A phenylalanine on a loop of the target, a carrier domain-containing protein from Streptomyces, lay at the centre of this site, with leucines from the starting nanobody gathered around it. All structures and outcomes here were computed predictions, and none was measured in an assay.

Target: MNSRDDITAVVHDTLNEILKDAEFDPVSFTGAERITDIGFTSLLLARLIIQLEAALGADPFEERYVVSDIRTVDELIDAYRQTLQASAVG

Starting nanobody: QVQLVESGGGLVQAGGSLRLSCAVSGRTSSIFAVGWFRQAPGKEREFVATILWSFGGTLYADSVKGRFTISRDTAKNMVFLQMNSLKIEDTALYYCAVITGGDLEKLRQPEYYDYWGQGTQVTVSS

The two are predicted to dock like this:
């Protein structure tokens, strides 16, 4: 469940779920997209983080990362991946 | 301060096509999205389509989805609206507009757009 591909799919799907609620067409993300350029600021960013924590079972922003340091979709994916790997390996 | 100039309007027969252009200048680094709105005589300004400037994501009114395509060229600071399968109901003055605030829920509402062009007339005849 915790492969980078699995995490990528969850992150991309969650982004597209929120975009769909705003009536946007789904997007094929490359990972280089800046989260703020997509319109994920303030409340939408908080919603994204809450949904990802629920879906992935991890909270990278509790101790390991600062939200403002995460700029792109790939950086977000990697924050969750690193957090999940640290929890699993000890 | 962003300035917008529309072009490409004209008279076209129903079923025809037309391509509108919007030249954007000024402080373009502050642009979140560029949209097209239209206004027929005696009616309120109506959302047509918008494109997120840096991201490129697009949003369409249901009445134009499948017929109109919005696009942009960020190197040339241009936004385009390709209008296909035009109907008499598409007759209107078409405006491009810029929103600088990054809120996806406000993109359909003209009152949140900060800068507006003067418009280009599209007239669809039977």
């Amino acid at each position: 469940m915790n492969s980078r591909d699995d995490i990528t799919a969850v992150v991309h799907d969650t982004l597209n779920e929120i975009l769909k609620d705003a009536e946007f067409d789904p997007v094929s993300f490359t990972g280089a997209e800046r989260i703020t350029d997509i319109g994920f600021t303030s409340l939408l960013l908080a919603r994204l983080i809450i949904q990802l924590e629920a879906a992935l079972g991890a909270d990278p922003f509790e101790e390991r990362y600062v939200v403002s340091d995460i700029r792109t979709v790939d950086e977000l994916i990697d924050a969750y991946r690193q957090t999940l790997q640290a929890s699993a390996v000890g | 301060q962003v300035q917008l100039v529309e072009s490409g309007g004209g008279l076209v027969q129903a079923g025809g096509s037309l391509r509108l252009s919007c030249a954007v200048s000024g402080r373009t680094s502050s642009i979140f999205a560029v949209g097209w709105f239209r206004q027929a005589p005696g009616k309120e300004r109506e959302f047509v389509a918008t494109i997120l400037w840096s991201f490129g994501g697009t949003l369409y009114a249901d009445s134009v989805k499948g017929r109109f395509t919005i696009s942009r060229d960020t190197a040339k600071n241009m936004v385009f609206l390709q209008m296909n399968s035009l109907k008499i109901e598409d007759t209107a003055l078409y405006y491009c507009a810029v929103i600088t605030g990054g809120d996806l829920e406000k993109l359909r509402q003209p009152e949140y757009y900060d800068y507006w062009g003067q418009g280009t007339q599209v007239t669809v005849s039977s």

Numbering runs sequentially along each chain, with no antibody scheme. Each variant was built on and compared with the template, the best design up to that point.

## Proline at 104

The first swap was L to P at position 104, in CDR3, where leucine touched target A22, F24, G39 and L44. The bottom line was poorer predicted binding, and the template stayed. The variant could not be placed reliably. Proline probably reached less far and constrained the loop.

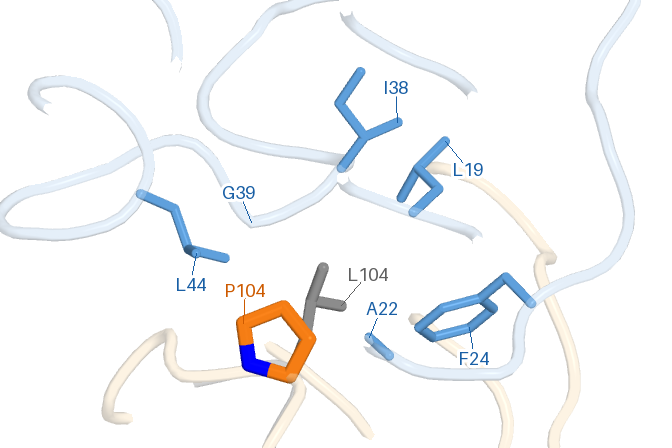
L to P at position 104 near target F24, G39 and L44, with the old side chain gray, the new one orange and target residues blue. Each close-up shows one of several predicted models, with close polar atoms joined by dashes; the text goes by what most predictions agree on, which may be fewer bonds.

## Glutamate at 52

In CDR2, L to E at position 52 replaced a leucine resting against target F24 and I38. This variant was predicted to bind far less strongly than the template. No dependable complex emerged, plausibly because a carboxylate was forced against hydrophobic residues and near the target's acidic D37.

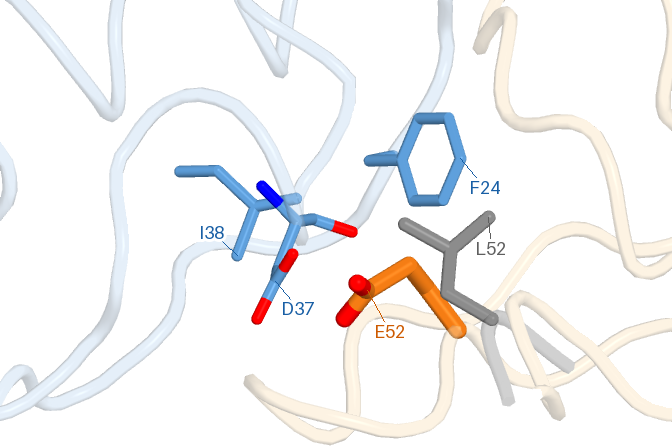
L to E at position 52, beside target F24, D37 and I38.

## Isoleucine at 104

The swap L to I at position 104 moved the branch point of the leucine lying against target A22, F24, G39 and L44. It yielded a tighter predicted binder, which became the template. Isoleucine kept F24 and G39 and formed a backbone-to-backbone hydrogen bond with G39, while binder G102 lost its bond to target T41. Branching next to the backbone may have favored this new seating.

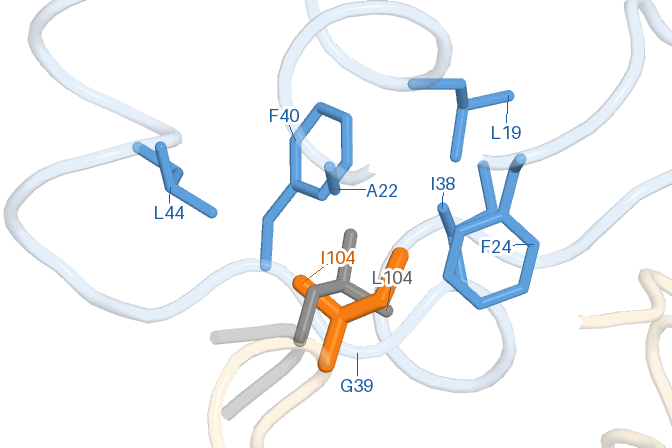
L to I at position 104, among target F24, G39, F40 and L44.

## Valine at 104

Next, I to V at position 104 trimmed a carbon from the residue touching target F24 and bonded to G39. The swap impaired predicted binding and was dropped. Valine made the same contacts, so these did not explain the loss; it may simply have filled the space less well.

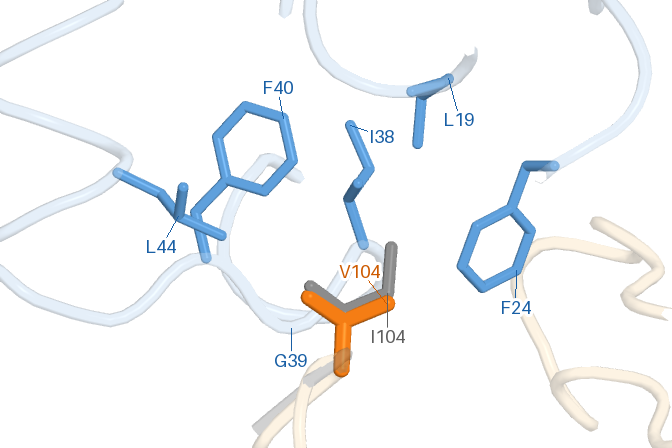
I to V at position 104, near target F24 and G39.

## Tryptophan at 59

In CDR2, L to W at position 59 enlarged a residue lying along target E23 and F24. According to the model, this likely diminished binding greatly. The variant found no convincing position, and I suspect the indole was too bulky to lie against that loop.

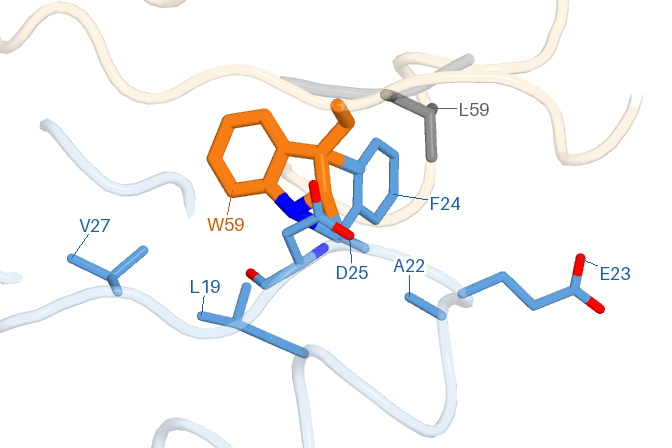
L to W at position 59, alongside target E23 and F24.

## Arginine at 55

The swap F to R at position 55 removed a CDR2 ring that touched target L19, V27, F29, E33, D37 and I38. Carrying arginine, the nanobody was predicted to be a much weaker binder. Its placement was uncertain. Despite the nearby acids, this patch apparently needed a nonpolar partner.

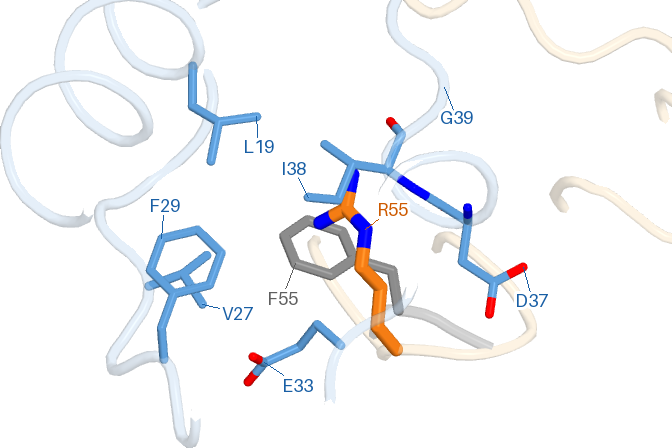
F to R at position 55, overlaid on the template's pose near target V27, E33, D37 and I38.

## Histidine at 59

With L to H at position 59, a polar ring replaced the leucine against target E23 and F24. The predicted result was poorer binding, so leucine stayed. Histidine kept both neighbours and added a hydrogen bond to the E23 backbone, which presumably did not repay the loss of leucine's hydrophobic fit.

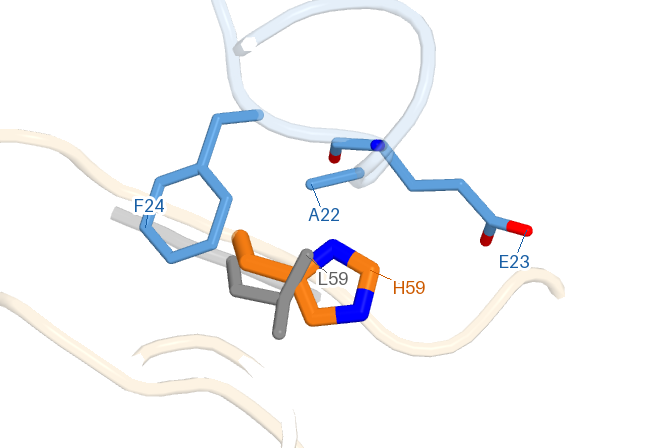
L to H at position 59, beside target E23 and F24.

## Methionine at 57

In CDR2, G to M at position 57 added a side chain where glycine only grazed target F24. The variant was expected to bind less strongly than the template. Methionine reached target L19 and F24, and CDR3 gained contacts, but binder F55 lost target L19 and F29, and binder F32 lost target I38. The addition seemed to displace existing packing.

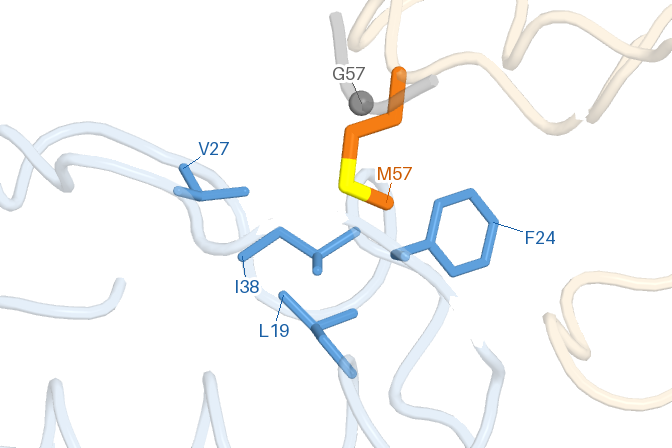
G to M at position 57, near target L19 and F24.

## Glutamate at 57

The swap G to E at position 57 put a charge on that same glycine at the edge of target F24. It yielded a looser predicted binder, and glycine stayed. Glutamate touched target F24 and V27. CDR3 again gained contacts, while binder L52 lost target I38 and binder F55 lost target L19 and D37. With unlike side chains both faring worse, the loop probably needed glycine's small size or flexibility.

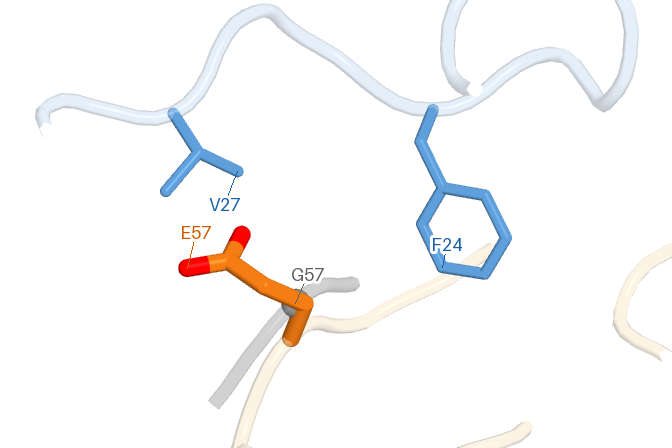
G to E at position 57, near target F24 and V27.

## Isoleucine at 55

Then F to I at position 55 shrank the residue spanning target L19, V27, F29, E33, D37 and I38. This improved predicted binding and was carried forward. Isoleucine touched only E33, D37 and I38; binder L52 also lost target I38, and binder E105 lost target L44. Those losses did not explain the gain, though a compact hydrophobe may have let CDR2 settle better.

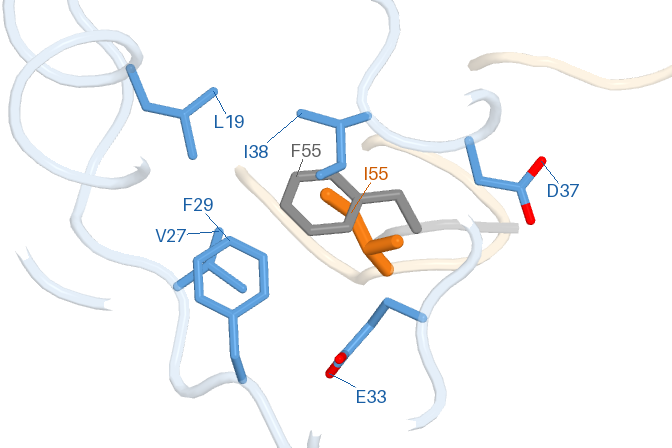
F to I at position 55, near target E33, D37 and I38.

## Leucine at 104

The swap I to L at position 104 restored the original residue, where isoleucine now touched target F24, G39, F40 and L44 and bonded to the G39 backbone. The model indicated greatly diminished binding. Leucine met target L19, F24 and L44 but lacked the G39 bond. Binder S54 gained a bond to the target's D37 backbone, yet binder T58 lost its hydrogen bonds to target D25, suggesting that the shift reached CDR2.

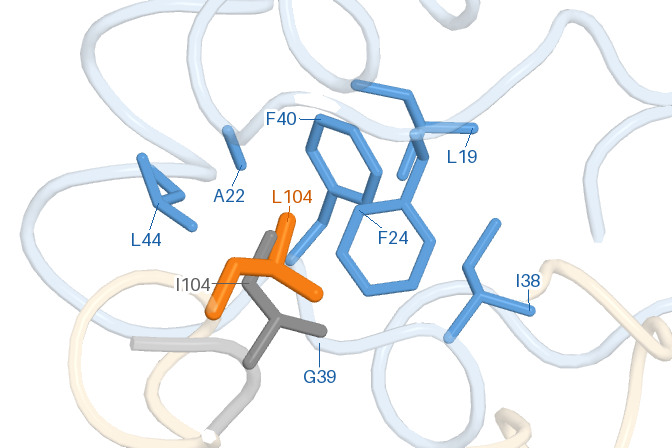
I to L at position 104, among target L19, F24, G39 and L44.

## Isoleucine at 107

In CDR3, L to I at position 107 reshaped another contact with target F24. Carrying it, the nanobody was predicted to bind about as well as the template, which was retained. Isoleucine still touched F24, so branching seemed to matter little here.

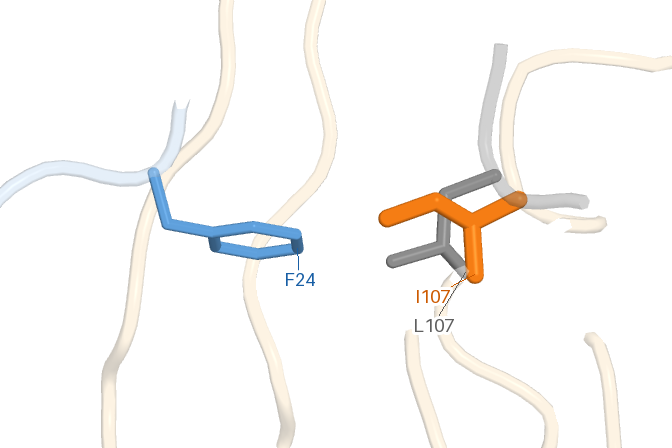
L to I at position 107, against target F24.

## Histidine at 55

The swap I to H at position 55 replaced the hydrophobe against target E33, D37 and I38. The upshot was far poorer predicted binding. The model could not settle on a complex. As with arginine, polarity was the likely problem, since the nonpolar phenylalanine ring had been accommodated.

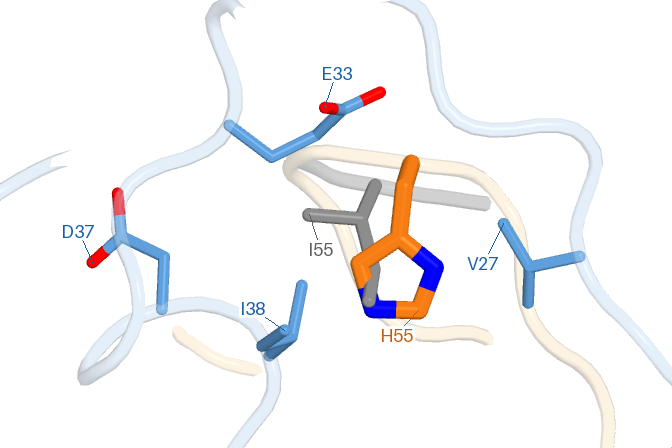
I to H at position 55, near target E33, D37 and I38.

## Positions 59, 104 and 108

This variant combined L to M at position 59, I to Y at position 104 and R to N at position 108. Leucine had touched target E23 and F24, isoleucine had bonded to target G39, and arginine had formed a salt bridge with E23. Predicted binding was far weaker than the template's.

Methionine kept its neighbours. Tyrosine spread to target L19 and A22 and traded the G39 bond for one to the target's I38 backbone, while asparagine scarcely reached E23. Losing the G39 bond or the salt bridge could have contributed, but no swap was isolated.

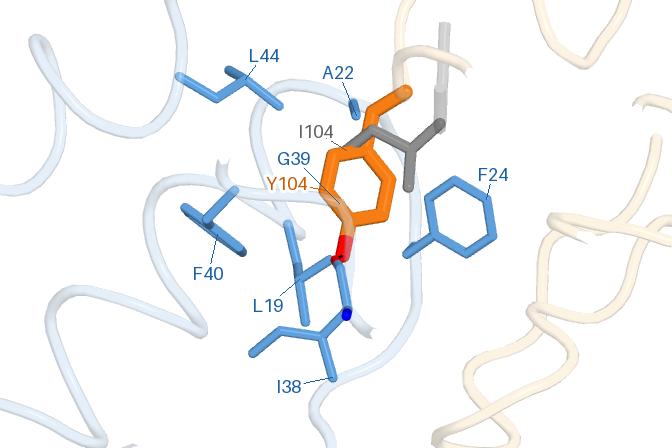
I to Y at position 104, among target L19, F24, I38 and G39.

## Positions 52, 54 and 103

Here L to F at position 52 came with S to A at position 54 and D to S at position 103. Leucine had touched target F24, serine had hydrogen-bonded to target D37, and aspartate had brushed target G39 and T41. Together they yielded a much looser predicted binder, with no trustworthy pose. Crowding at F24 and removal of the serine hydroxyl were plausible causes that could not be separated.

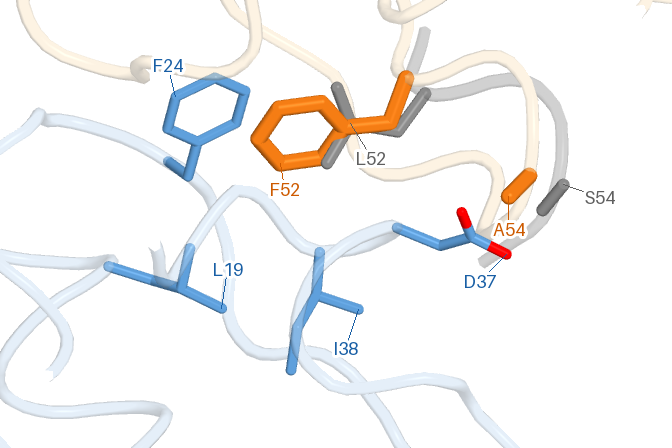
L to F at position 52 and S to A at position 54, near target F24, D37 and I38.

## Methionine at 104

The swap I to M at position 104 put an unbranched chain where isoleucine met target F24, G39, F40 and L44. It severely impaired predicted binding. Methionine kept those neighbours and added target L19 and A22, but the G39 hydrogen bond disappeared, as did those between binder T58 and target D25. The echo of leucine suggested that seating the backbone mattered more than reach.

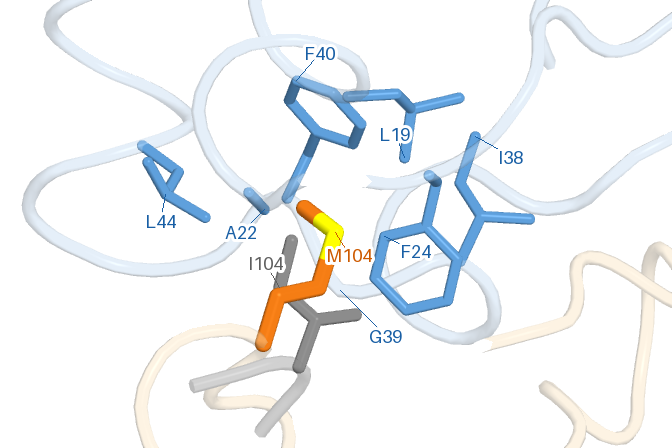
I to M at position 104, among target L19, A22, F24 and G39.

## Positions 54, 59 and 104

This variant joined S to P at position 54, L to R at position 59 and I to G at position 104. The old residues had engaged, respectively, target D37, the E23 and F24 pair, and the patch around F24 and G39. By the model's account, binding likely fell sharply. No reliable arrangement emerged. A hydroxyl and hydrophobic packing vanished together, so the blame could not be assigned.

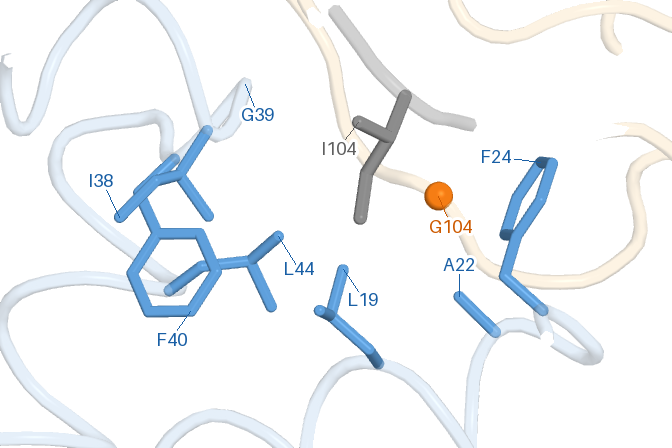
I to G at position 104, near target F24, G39, F40 and L44.

## Positions 32, 99 and 107

This variant combined F to Y at position 32 in CDR1 with I to S at position 99 and L to V at position 107 in CDR3. Phenylalanine had touched target I38 and G39, isoleucine had no consistent target contact, and leucine had met target F24. Carrying all three, the nanobody was predicted to be a stronger binder and became the template.

Tyrosine kept the ring's contacts and hydrogen-bonded to the I38 backbone. Serine made no lasting contact, and valine still met F24. Binder T50 also reached F24, and binder E105 regained target L44. The tyrosine bond was an attractive explanation, but none of these swaps was tested alone.

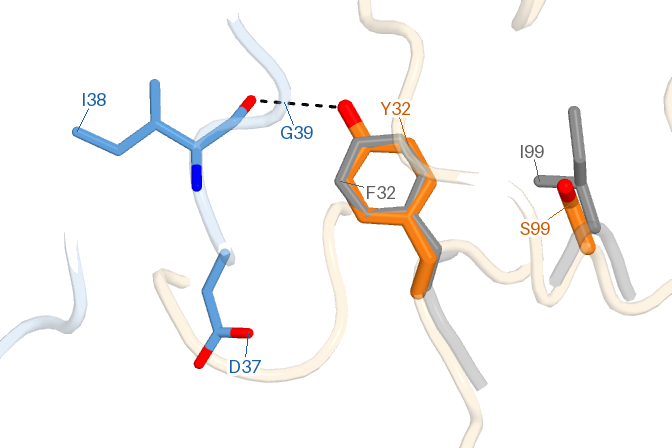
F to Y at position 32 and I to S at position 99, with target D37, I38 and G39.

## What the target wanted

That last variant was the best overall, with a confidently modelled interface and far better predicted binding than the start. It carried Y32, I55, S99, I104 and V107.

Final nanobody: QVQLVESGGGLVQAGGSLRLSCAVSGRTSSIYAVGWFRQAPGKEREFVATILWSIGGTLYADSVKGRFTISRDTAKNMVFLQMNSLKIEDTALYYCAVSTGGDIEKVRQPEYYDYWGQGTQVTVSS

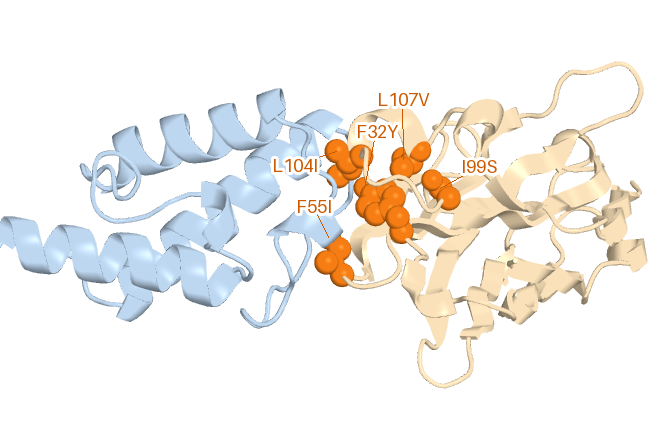
The final complex, with the target pale blue, the nanobody pale orange and side chains differing from the start as orange spheres.

The predictions favored surrounding target F24 with modest aliphatic side chains: leucine at binder positions 52 and 59, isoleucine at 104, and leucine, isoleucine or valine at 107. At 104, isoleucine seemed to offer both enough bulk and a backbone bond to target G39. They also favored a compact hydrophobe at 55, against target I38, and glycine at 57.

Polar contacts bordered this core, though their individual worth was untested: binder Y32 to the target's I38 backbone, binder S54 to target D37, binder T58 to target D25, and binder R108 to target E23. The predictions argued against charged or polar side chains at 52, 55 and 59, a bulky ring at 59, and extra reach at 57 or 104 that came at the expense of existing contacts.